Shaping an antibody Fv against an ECF sigma factor

The binder covers a largely helical surface where small alanines lie among acidic side chains and arginines. This surface belongs to an RNA polymerase sigma-70 factor of the ECF subfamily from Actinomycetes, possibly a single domain of it.

Target sequence: MVELNRAVAVSMAQGPAAALRIVDELAAAGALSTSHLLPTVRGELLTRVGRTDEARTELERSVRLCGNERERVVLVSKLAVSDSPSRPWRPS

Starting Fv: VH: QVQLVESGGGLIQPGGSLRLSCAASGFTVSEYWMSWVRQAPGKGLEWVSVIISSTKIGYADSVKGRFTISRDNSKNTLYLQMNSLRAEDTAVYYCARIKSGQLILAYWGQGTLVTVSS VL: QSALTQPPSASGSPGQSVTISCTGTSSDVEKYNDVSWYQQHPGKAPKLMIYEDSIRLSGVPDRFSGSKSGNTASLTVSGLQAEDEADYYCSSRPKGKLRLVFGGGTKLTVL

Modelled complex:
Amino acid sequence: MVELNRAVAVSMAQGPAAALRIVDELAAAGALSTSHLLPTVRGELLTRVGRTDEARTELERSVRLCGNERERVVLVSKLAVSDSPSRPWRPS
Amino acid sequence: QVQLVESGGGLIQPGGSLRLSCAASGFTVSEYWMSWVRQAPGKGLEWVSVIISSTKIGYADSVKGRFTISRDNSKNTLYLQMNSLRAEDTAVYYCARIKSGQLILAYWGQGTLVTVSS
Amino acid sequence: QSALTQPPSASGSPGQSVTISCTGTSSDVEKYNDVSWYQQHPGKAPKLMIYEDSIRLSGVPDRFSGSKSGNTASLTVSGLQAEDEADYYCSSRPKGKLRLVFGGGTKLTVL
């Protein structure tokens, strides 16, 4: 969690590509493997760098892991946006 | 359409070296996590290596120090450099593309046979 | 070292169901992440069937189902058909490691 919060801050300060390197290292380490938060952040960063097919894969995993119905609705709407590169990602 | 085509297999003596190639089409190889998996004749699947990035790479213990995974983005190709080959390295070698963010092998090539024999 | 144990063979008659198990060799089920299942026909590359324990890849018939309870994952093939005769491998990632483990494989025979 601390490292995931750091990646979000790096995204705001240095851009999504720098943050994606941090998140990829967390994923490679196997961190947060049962939490929807890692694929949520990774999917949003991938959207911002224009890697929309990968972003969709991550956001679909996030929806499957998410136990909160209100939060799941937000993620489903982000899946619809991830098919279009026209909307910038925003932290929620 | 995603395609992976392995090449570079063949017959080599023990102690020799061989470089396998996996030519990718339908996607950019540097954007995905990629893996090598091998299968000895009549045997099961054995994971060999994974590349996440140029600085984040995993190897099976049986190949550490002898095999090197890499990629050339200008040729959209994944490589496996195999040194100090042994008879137990005899196998069909598959390259695979990983489903984003997880070690799940969603797309496979058809394989290339490496035979290590005197 | 952790391993995934599968029965070496399984069989059933056409139209019946068969279940293939995949068990971690450690008593600690938290040592492995989600399980995936691969099908391999003779002379062919493996094909991903199931991932995240129970999610069918698009195009995989719904007669293939996966589940996990404790340290054992199961692949169930219902309504067996002749083309289901193949080798089946489970795989998983040991937690906290950048590596992948395959089970030893199960040869499914349709009688």

All structures here are computed, and every outcome is an assessment of a modelled interface rather than a measurement. Binder residues are marked VH or VL, and numbering is sequential along each chain. Each round edits the reference, the best design so far, which is initially the starting Fv.

Round 1. What does VH Glu31→Leu do in CDR-H1?

Result: It is predicted to destabilize the complex greatly. The glutamate rests against target Arg51 and shares a backbone hydrogen bond with it, despite the like charge of nearby target Glu54. The leucine variant cannot be placed reliably, so a need for polarity here is only an inference.

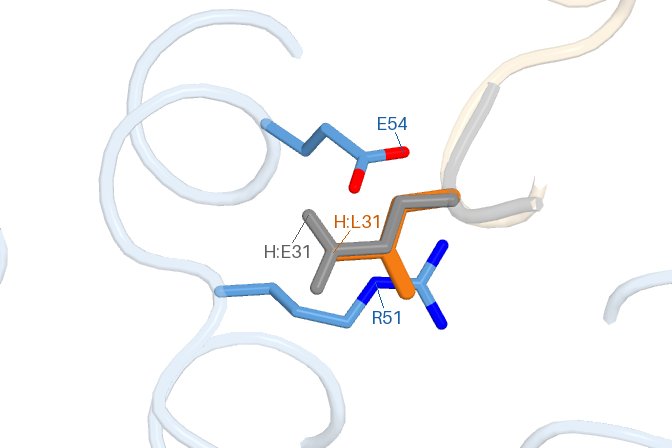
VH Glu31→Leu is laid onto the earlier pose near target Arg51 and Glu54, with the old side chain gray, the new orange and target residues blue. Each close-up shows one of several predicted models, with close polar atoms joined by dashes; the description keeps to bonds found in a majority of the models.

Round 2. How does VH Glu31→Gln/Ser100→Tyr, spanning CDR-H1 and CDR-H3, fare?

Result: Strong destabilization is predicted, with no dependable binding geometry. The serine hydrogen-bonds to target Arg42 and fits against target Glu54 and Thr57. Tyrosine may be too bulky there, but either edit could be responsible.

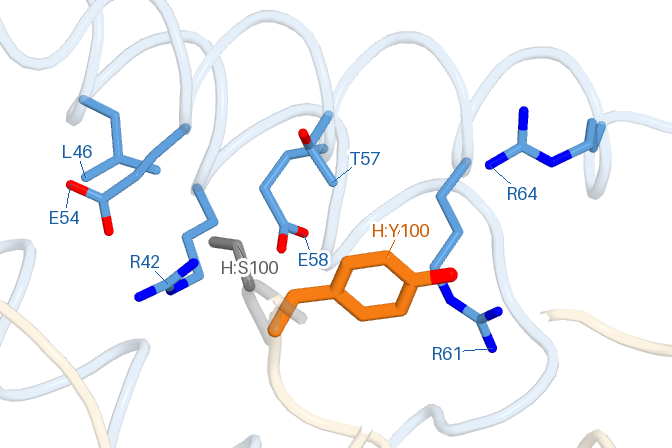
VH Ser100→Tyr is shown with target residues including Arg42, Glu54 and Thr57.

Round 3. What follows from VH Tyr32→Thr in CDR-H1?

Result: The edit is predicted to destabilize the complex. The ring lies against target Glu54, whereas threonine only grazes target Arg51 and Glu54, probably because it is too short.

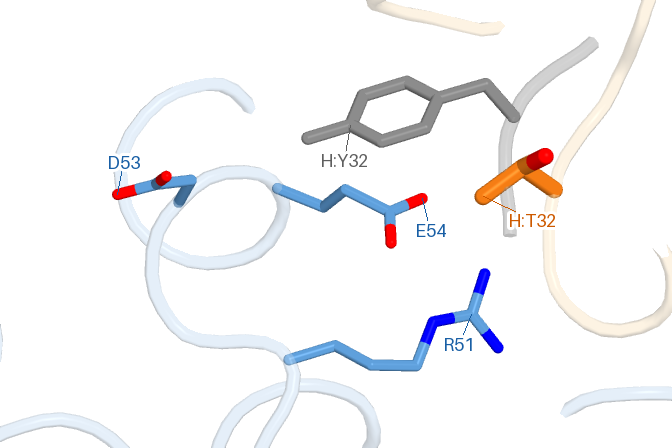
VH Tyr32→Thr appears beside target Arg51, Asp53 and Glu54.

Round 4. What about the framework edit VL Tyr51→Arg?

Result: A less stable complex is predicted. A faint contact with target Arg64 gives way to a salt bridge with target Glu60, and VH Lys99 gains another with target Asp53. However, VH Ser100 loses its packing against target Thr57. These contacts do not clearly explain the setback.

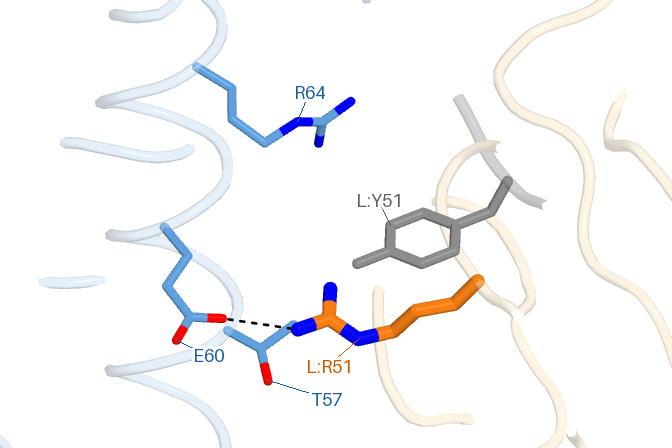
VL Tyr51→Arg is drawn with target Thr57, Glu60 and Arg64.

Round 5. How does the complex respond to VH Ser100→Glu?

Result: It is predicted to be much less stable, and its arrangement becomes uncertain. Although the serine's partner, target Arg42, is positive, target Glu54 and Glu58 are nearby. A longer, acidic side chain may suffer both crowding and repulsion.

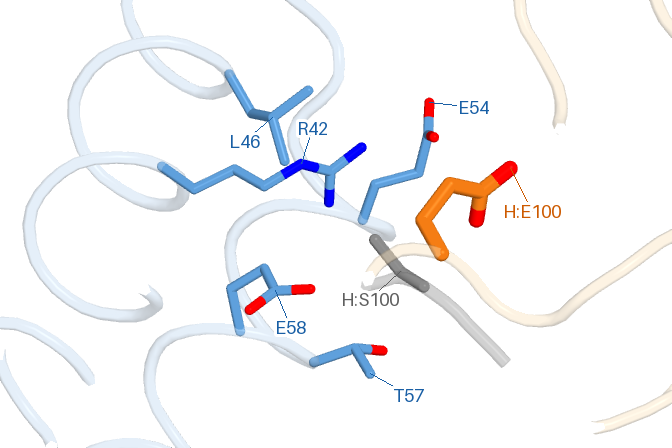
VH Ser100→Glu is shown among target Arg42, Leu46, Glu54, Thr57 and Glu58.

Round 6. What does VH Ile52→Tyr do in CDR-H2?

Result: It is predicted to destabilize the complex severely. Isoleucine sits against target Ala28, while the tyrosine variant finds no convincing placement. The ring may not fit this space.

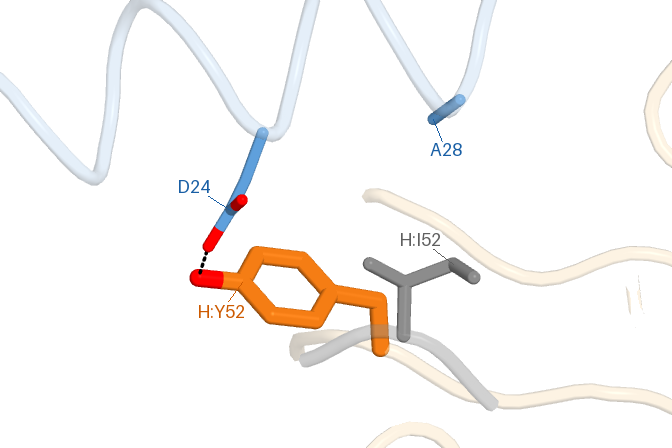
VH Ile52→Tyr appears with target Asp24 and Ala28.

Round 7. How does VH Lys56→Thr/Lys99→Leu, in CDR-H2 and CDR-H3, compare?

Result: The pair is predicted to stabilize the complex and joins the reference. VH Thr56 trades the lysine's contact with target Ala28 for packing and a hydrogen bond with target Glu25. VH Leu99 keeps contact with target Thr57 and adds target Asp53 and Glu54, plausibly against their side-chain carbons. Elsewhere, VH Tyr107 gains a hydrogen bond to target Asp53, and VL Tyr51 settles against target Glu60. Neither edit can be credited alone.

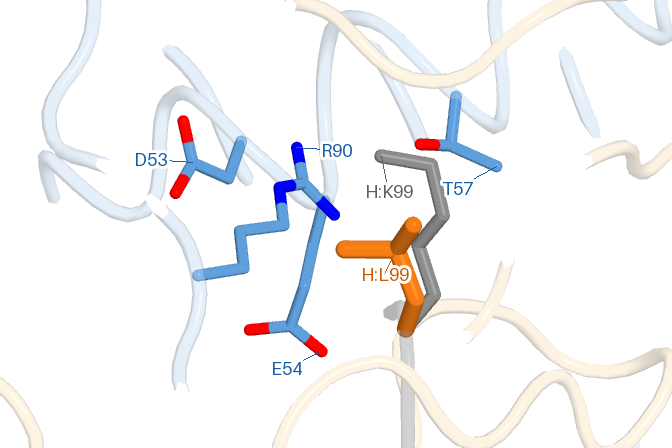
VH Lys99→Leu is shown near target Asp53, Glu54 and Thr57, with the old binder laid onto the new pose.

Round 8. What comes of VH Ile98→Tyr/Gly101→Asp in CDR-H3?

Result: A large destabilization is predicted. Both isoleucine and tyrosine merely brush target Glu54. The aspartate meets target Ala27, but replaces glycine's backbone hydrogen bond to target Glu58 with a nearby like charge. VH Ser100 gains a hydrogen bond to that glutamate and loses packing against target Thr57. Repulsion is a plausible cause, though the edits are not separated.

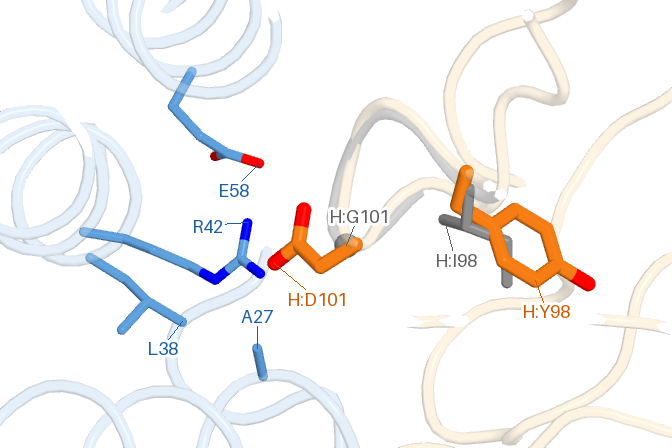
VH Ile98→Tyr/Gly101→Asp is drawn with target Ala27, Arg42 and Glu58.

Round 9. What is the effect of VH Ile52→Leu?

Result: It is predicted to destabilize the complex greatly. In this reference, isoleucine only skims target Asp24 and Ala28. Leucine presses against that alanine while VH Trp33 loses it, suggesting that the different branching disturbs a useful neighbor.

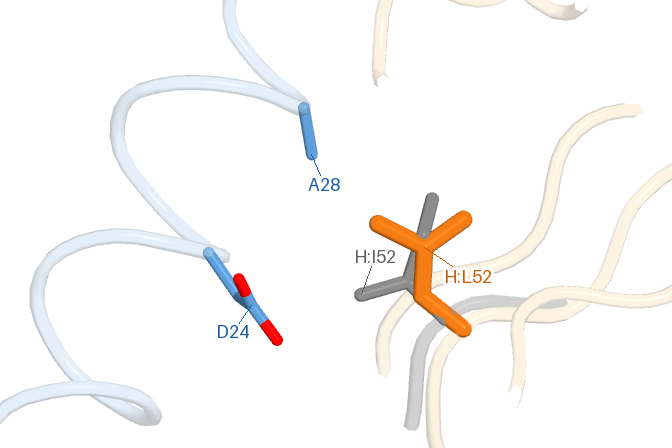
VH Ile52→Leu is shown beside target Asp24 and Ala28.

Round 10. How does VL Asp34→Pro in CDR-L1 fare?

Result: It is predicted to stabilize the complex and is carried forward. Salt bridges with target Arg61 and Arg64 dwindle to glancing contacts. In exchange, VL Tyr32 gains packing against target Thr34 and Leu65 and a backbone hydrogen bond with target Arg61. Proline restricts the backbone and may hold the loop in a better-fitting shape.

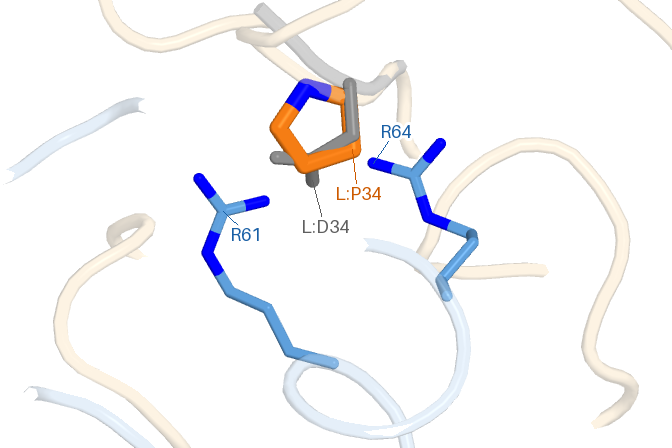
VL Asp34→Pro appears with target Arg61 and Arg64.

Round 11. What does VL Arg93→Tyr/Leu98→Arg do in CDR-L3?

Result: The pair is predicted to destabilize the complex sharply. The original arginine hydrogen-bonds to the backbone of target Ala27 and Ala28, and the leucine rests against the latter. Their replacements hardly engage either, and VH Trp33 also loses target Ala28. New contacts with target Ser33, Thr57 and Arg61 apparently cannot compensate.

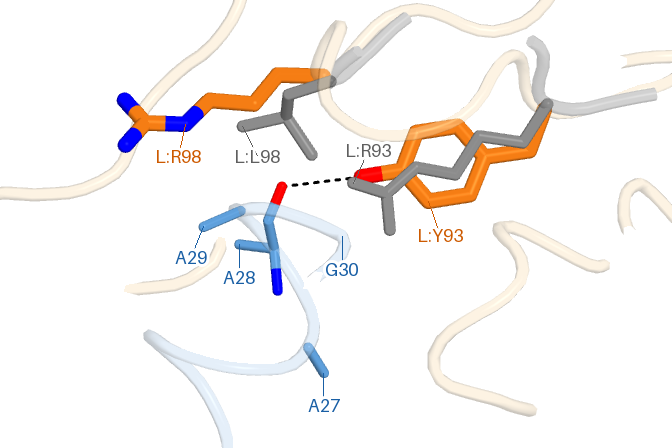
VL Arg93→Tyr/Leu98→Arg is drawn with target Ala27, Ala28, Ala29 and Gly30.

Round 12. What follows from VH Gly101→Pro?

Result: Stabilization is predicted, and the edit enters the reference. Proline gives up the backbone hydrogen bond to target Glu58 but nestles against target Ala27 and Arg42, probably filling space without aspartate's charge penalty. VL Lys31 gains a backbone hydrogen bond with target Arg64, while VH Trp33 loses packing against target Arg42, as does VH Ser100 against target Thr57.

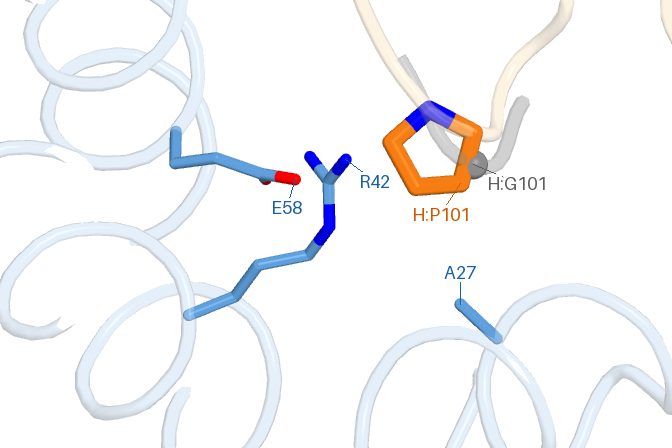
VH Gly101→Pro is shown with target Ala27, Arg42 and Glu58.

Round 13. How does VL Leu98→Ala compare?

Result: It is predicted to destabilize the complex. Alanine seems too short to reach target Ala28 as leucine does, and makes no lasting contact. VH Thr56 also loses its packing against target Glu25.

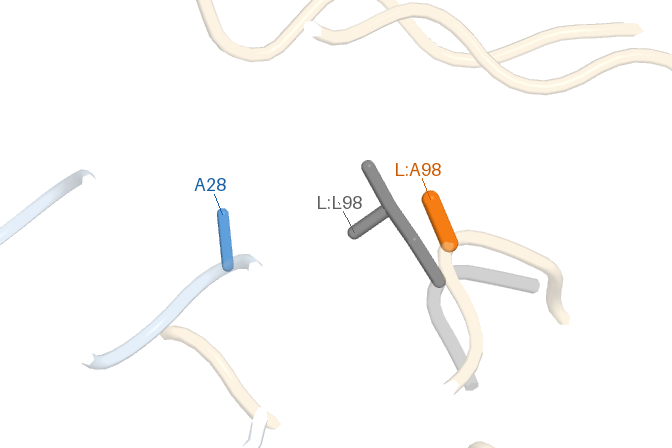
VL Leu98→Ala appears near target Ala28.

Round 14. What does VL Leu98→Gln do?

Result: The predicted complex is less stable. Glutamine exchanges packing against target Ala28 for a hydrogen bond to its backbone, and packing between VH Thr56 and target Glu25 is again lost. Nonpolar contact appears to suit this position better.

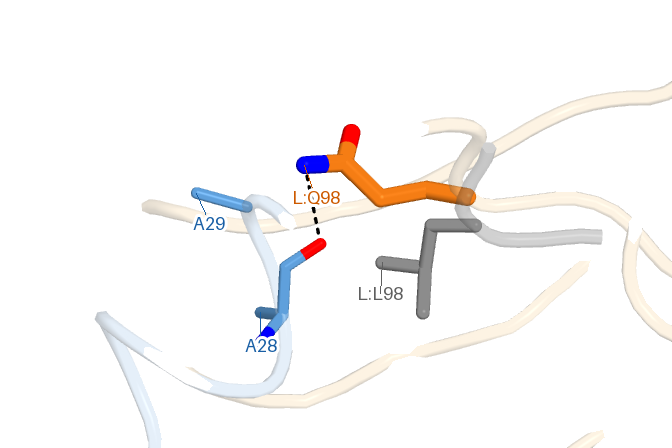
VL Leu98→Gln is drawn beside target Ala28.

Round 15. What comes of VH Glu31→Asp/VL Asn33→Glu, in CDR-H1 and CDR-L1?

Result: Predicted stability is essentially unchanged, and the reference stays. The aspartate preserves the backbone hydrogen bond with target Arg51. VL Glu33 forms a salt bridge with target Arg61, where asparagine has no regular partner. The binder shifts, bringing VL Glu52 against target Arg64, but VL Lys31 and VL Tyr32 lose their backbone hydrogen bonds, and the latter leaves target Thr34. Gains and losses may cancel.

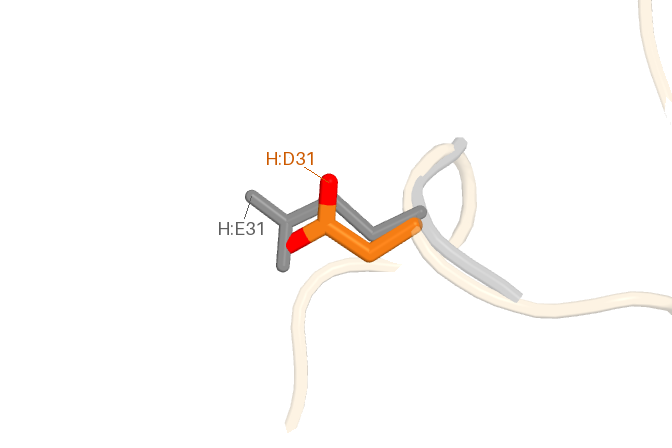
VH Glu31→Asp is shown with no target residue close enough to draw.

Round 16. What is the effect of VH Ile52→Val?

Result: The edit is predicted to be about neutral and is not retained. Both residues lie against target Ala28. Both also branch at the beta carbon, unlike leucine and tyrosine, which suggests that compact shape matters here.

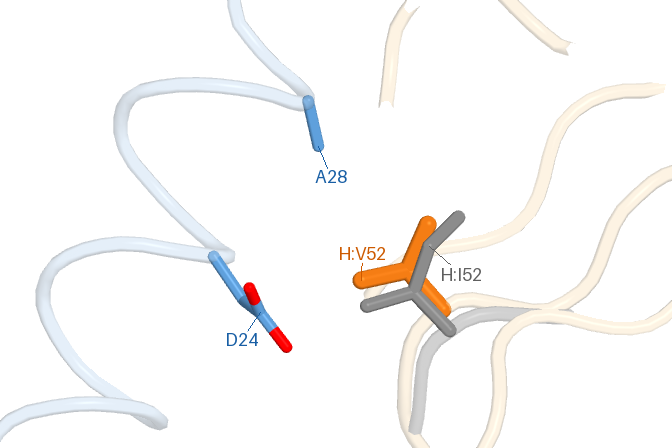
VH Ile52→Val appears with target Asp24 and Ala28.

The best design comes from round 12 and carries VH Lys56→Thr/Lys99→Leu/Gly101→Pro with VL Asp34→Pro. Together these edits are predicted to stabilize the complex greatly relative to the start, and the interface is modelled with confidence.

Final Fv: VH: QVQLVESGGGLIQPGGSLRLSCAASGFTVSEYWMSWVRQAPGKGLEWVSVIISSTTIGYADSVKGRFTISRDNSKNTLYLQMNSLRAEDTAVYYCARILSPQLILAYWGQGTLVTVSS VL: QSALTQPPSASGSPGQSVTISCTGTSSDVEKYNPVSWYQQHPGKAPKLMIYEDSIRLSGVPDRFSGSKSGNTASLTVSGLQAEDEADYYCSSRPKGKLRLVFGGGTKLTVL

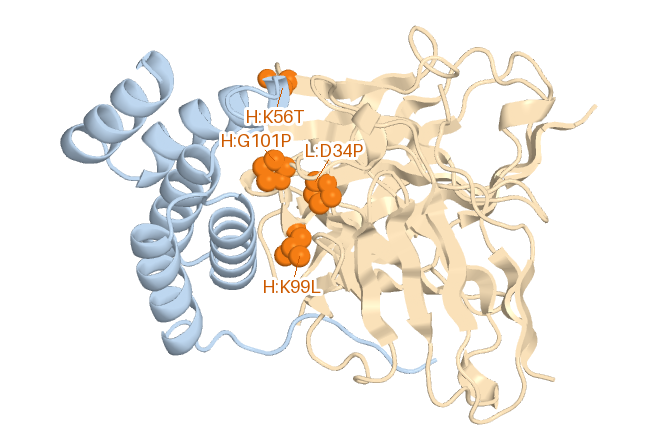
The whole final complex shows the target in pale blue, the binder in pale orange and the side chains changed from the start as orange spheres.

Around target Ala27 and Ala28, the predictions favor close packing by VH Trp33, a beta-branched VH Ile52 or Val52, VH Pro101 and nonpolar VL Leu98, with VL Arg93 hydrogen-bonding to the target backbone. Along target Arg51 to Thr57, they favor an acidic residue at VH 31, a ring at VH 32 and a small serine at VH 100. VH Leu99 covers the same stretch and is favored jointly with VH Thr56, which reaches target Glu25. Around target Arg61 and Arg64, VL Glu52 supplies salt bridges, and proline at VL 34 appears to help VL Tyr32 engage. The VL framework also packs around target Trp89, a contact no edit tests.

The predictions disfavor leucine at VH 31, leucine or tyrosine at VH 52, glutamate at VH 100, and shortening VH Tyr32 or VL Leu98. Paired edits also caution against bulk at VH 100, negative charge at VH 101 and replacing VL Arg93. On this charged surface, they appear to favor a close fit over extra salt bridges.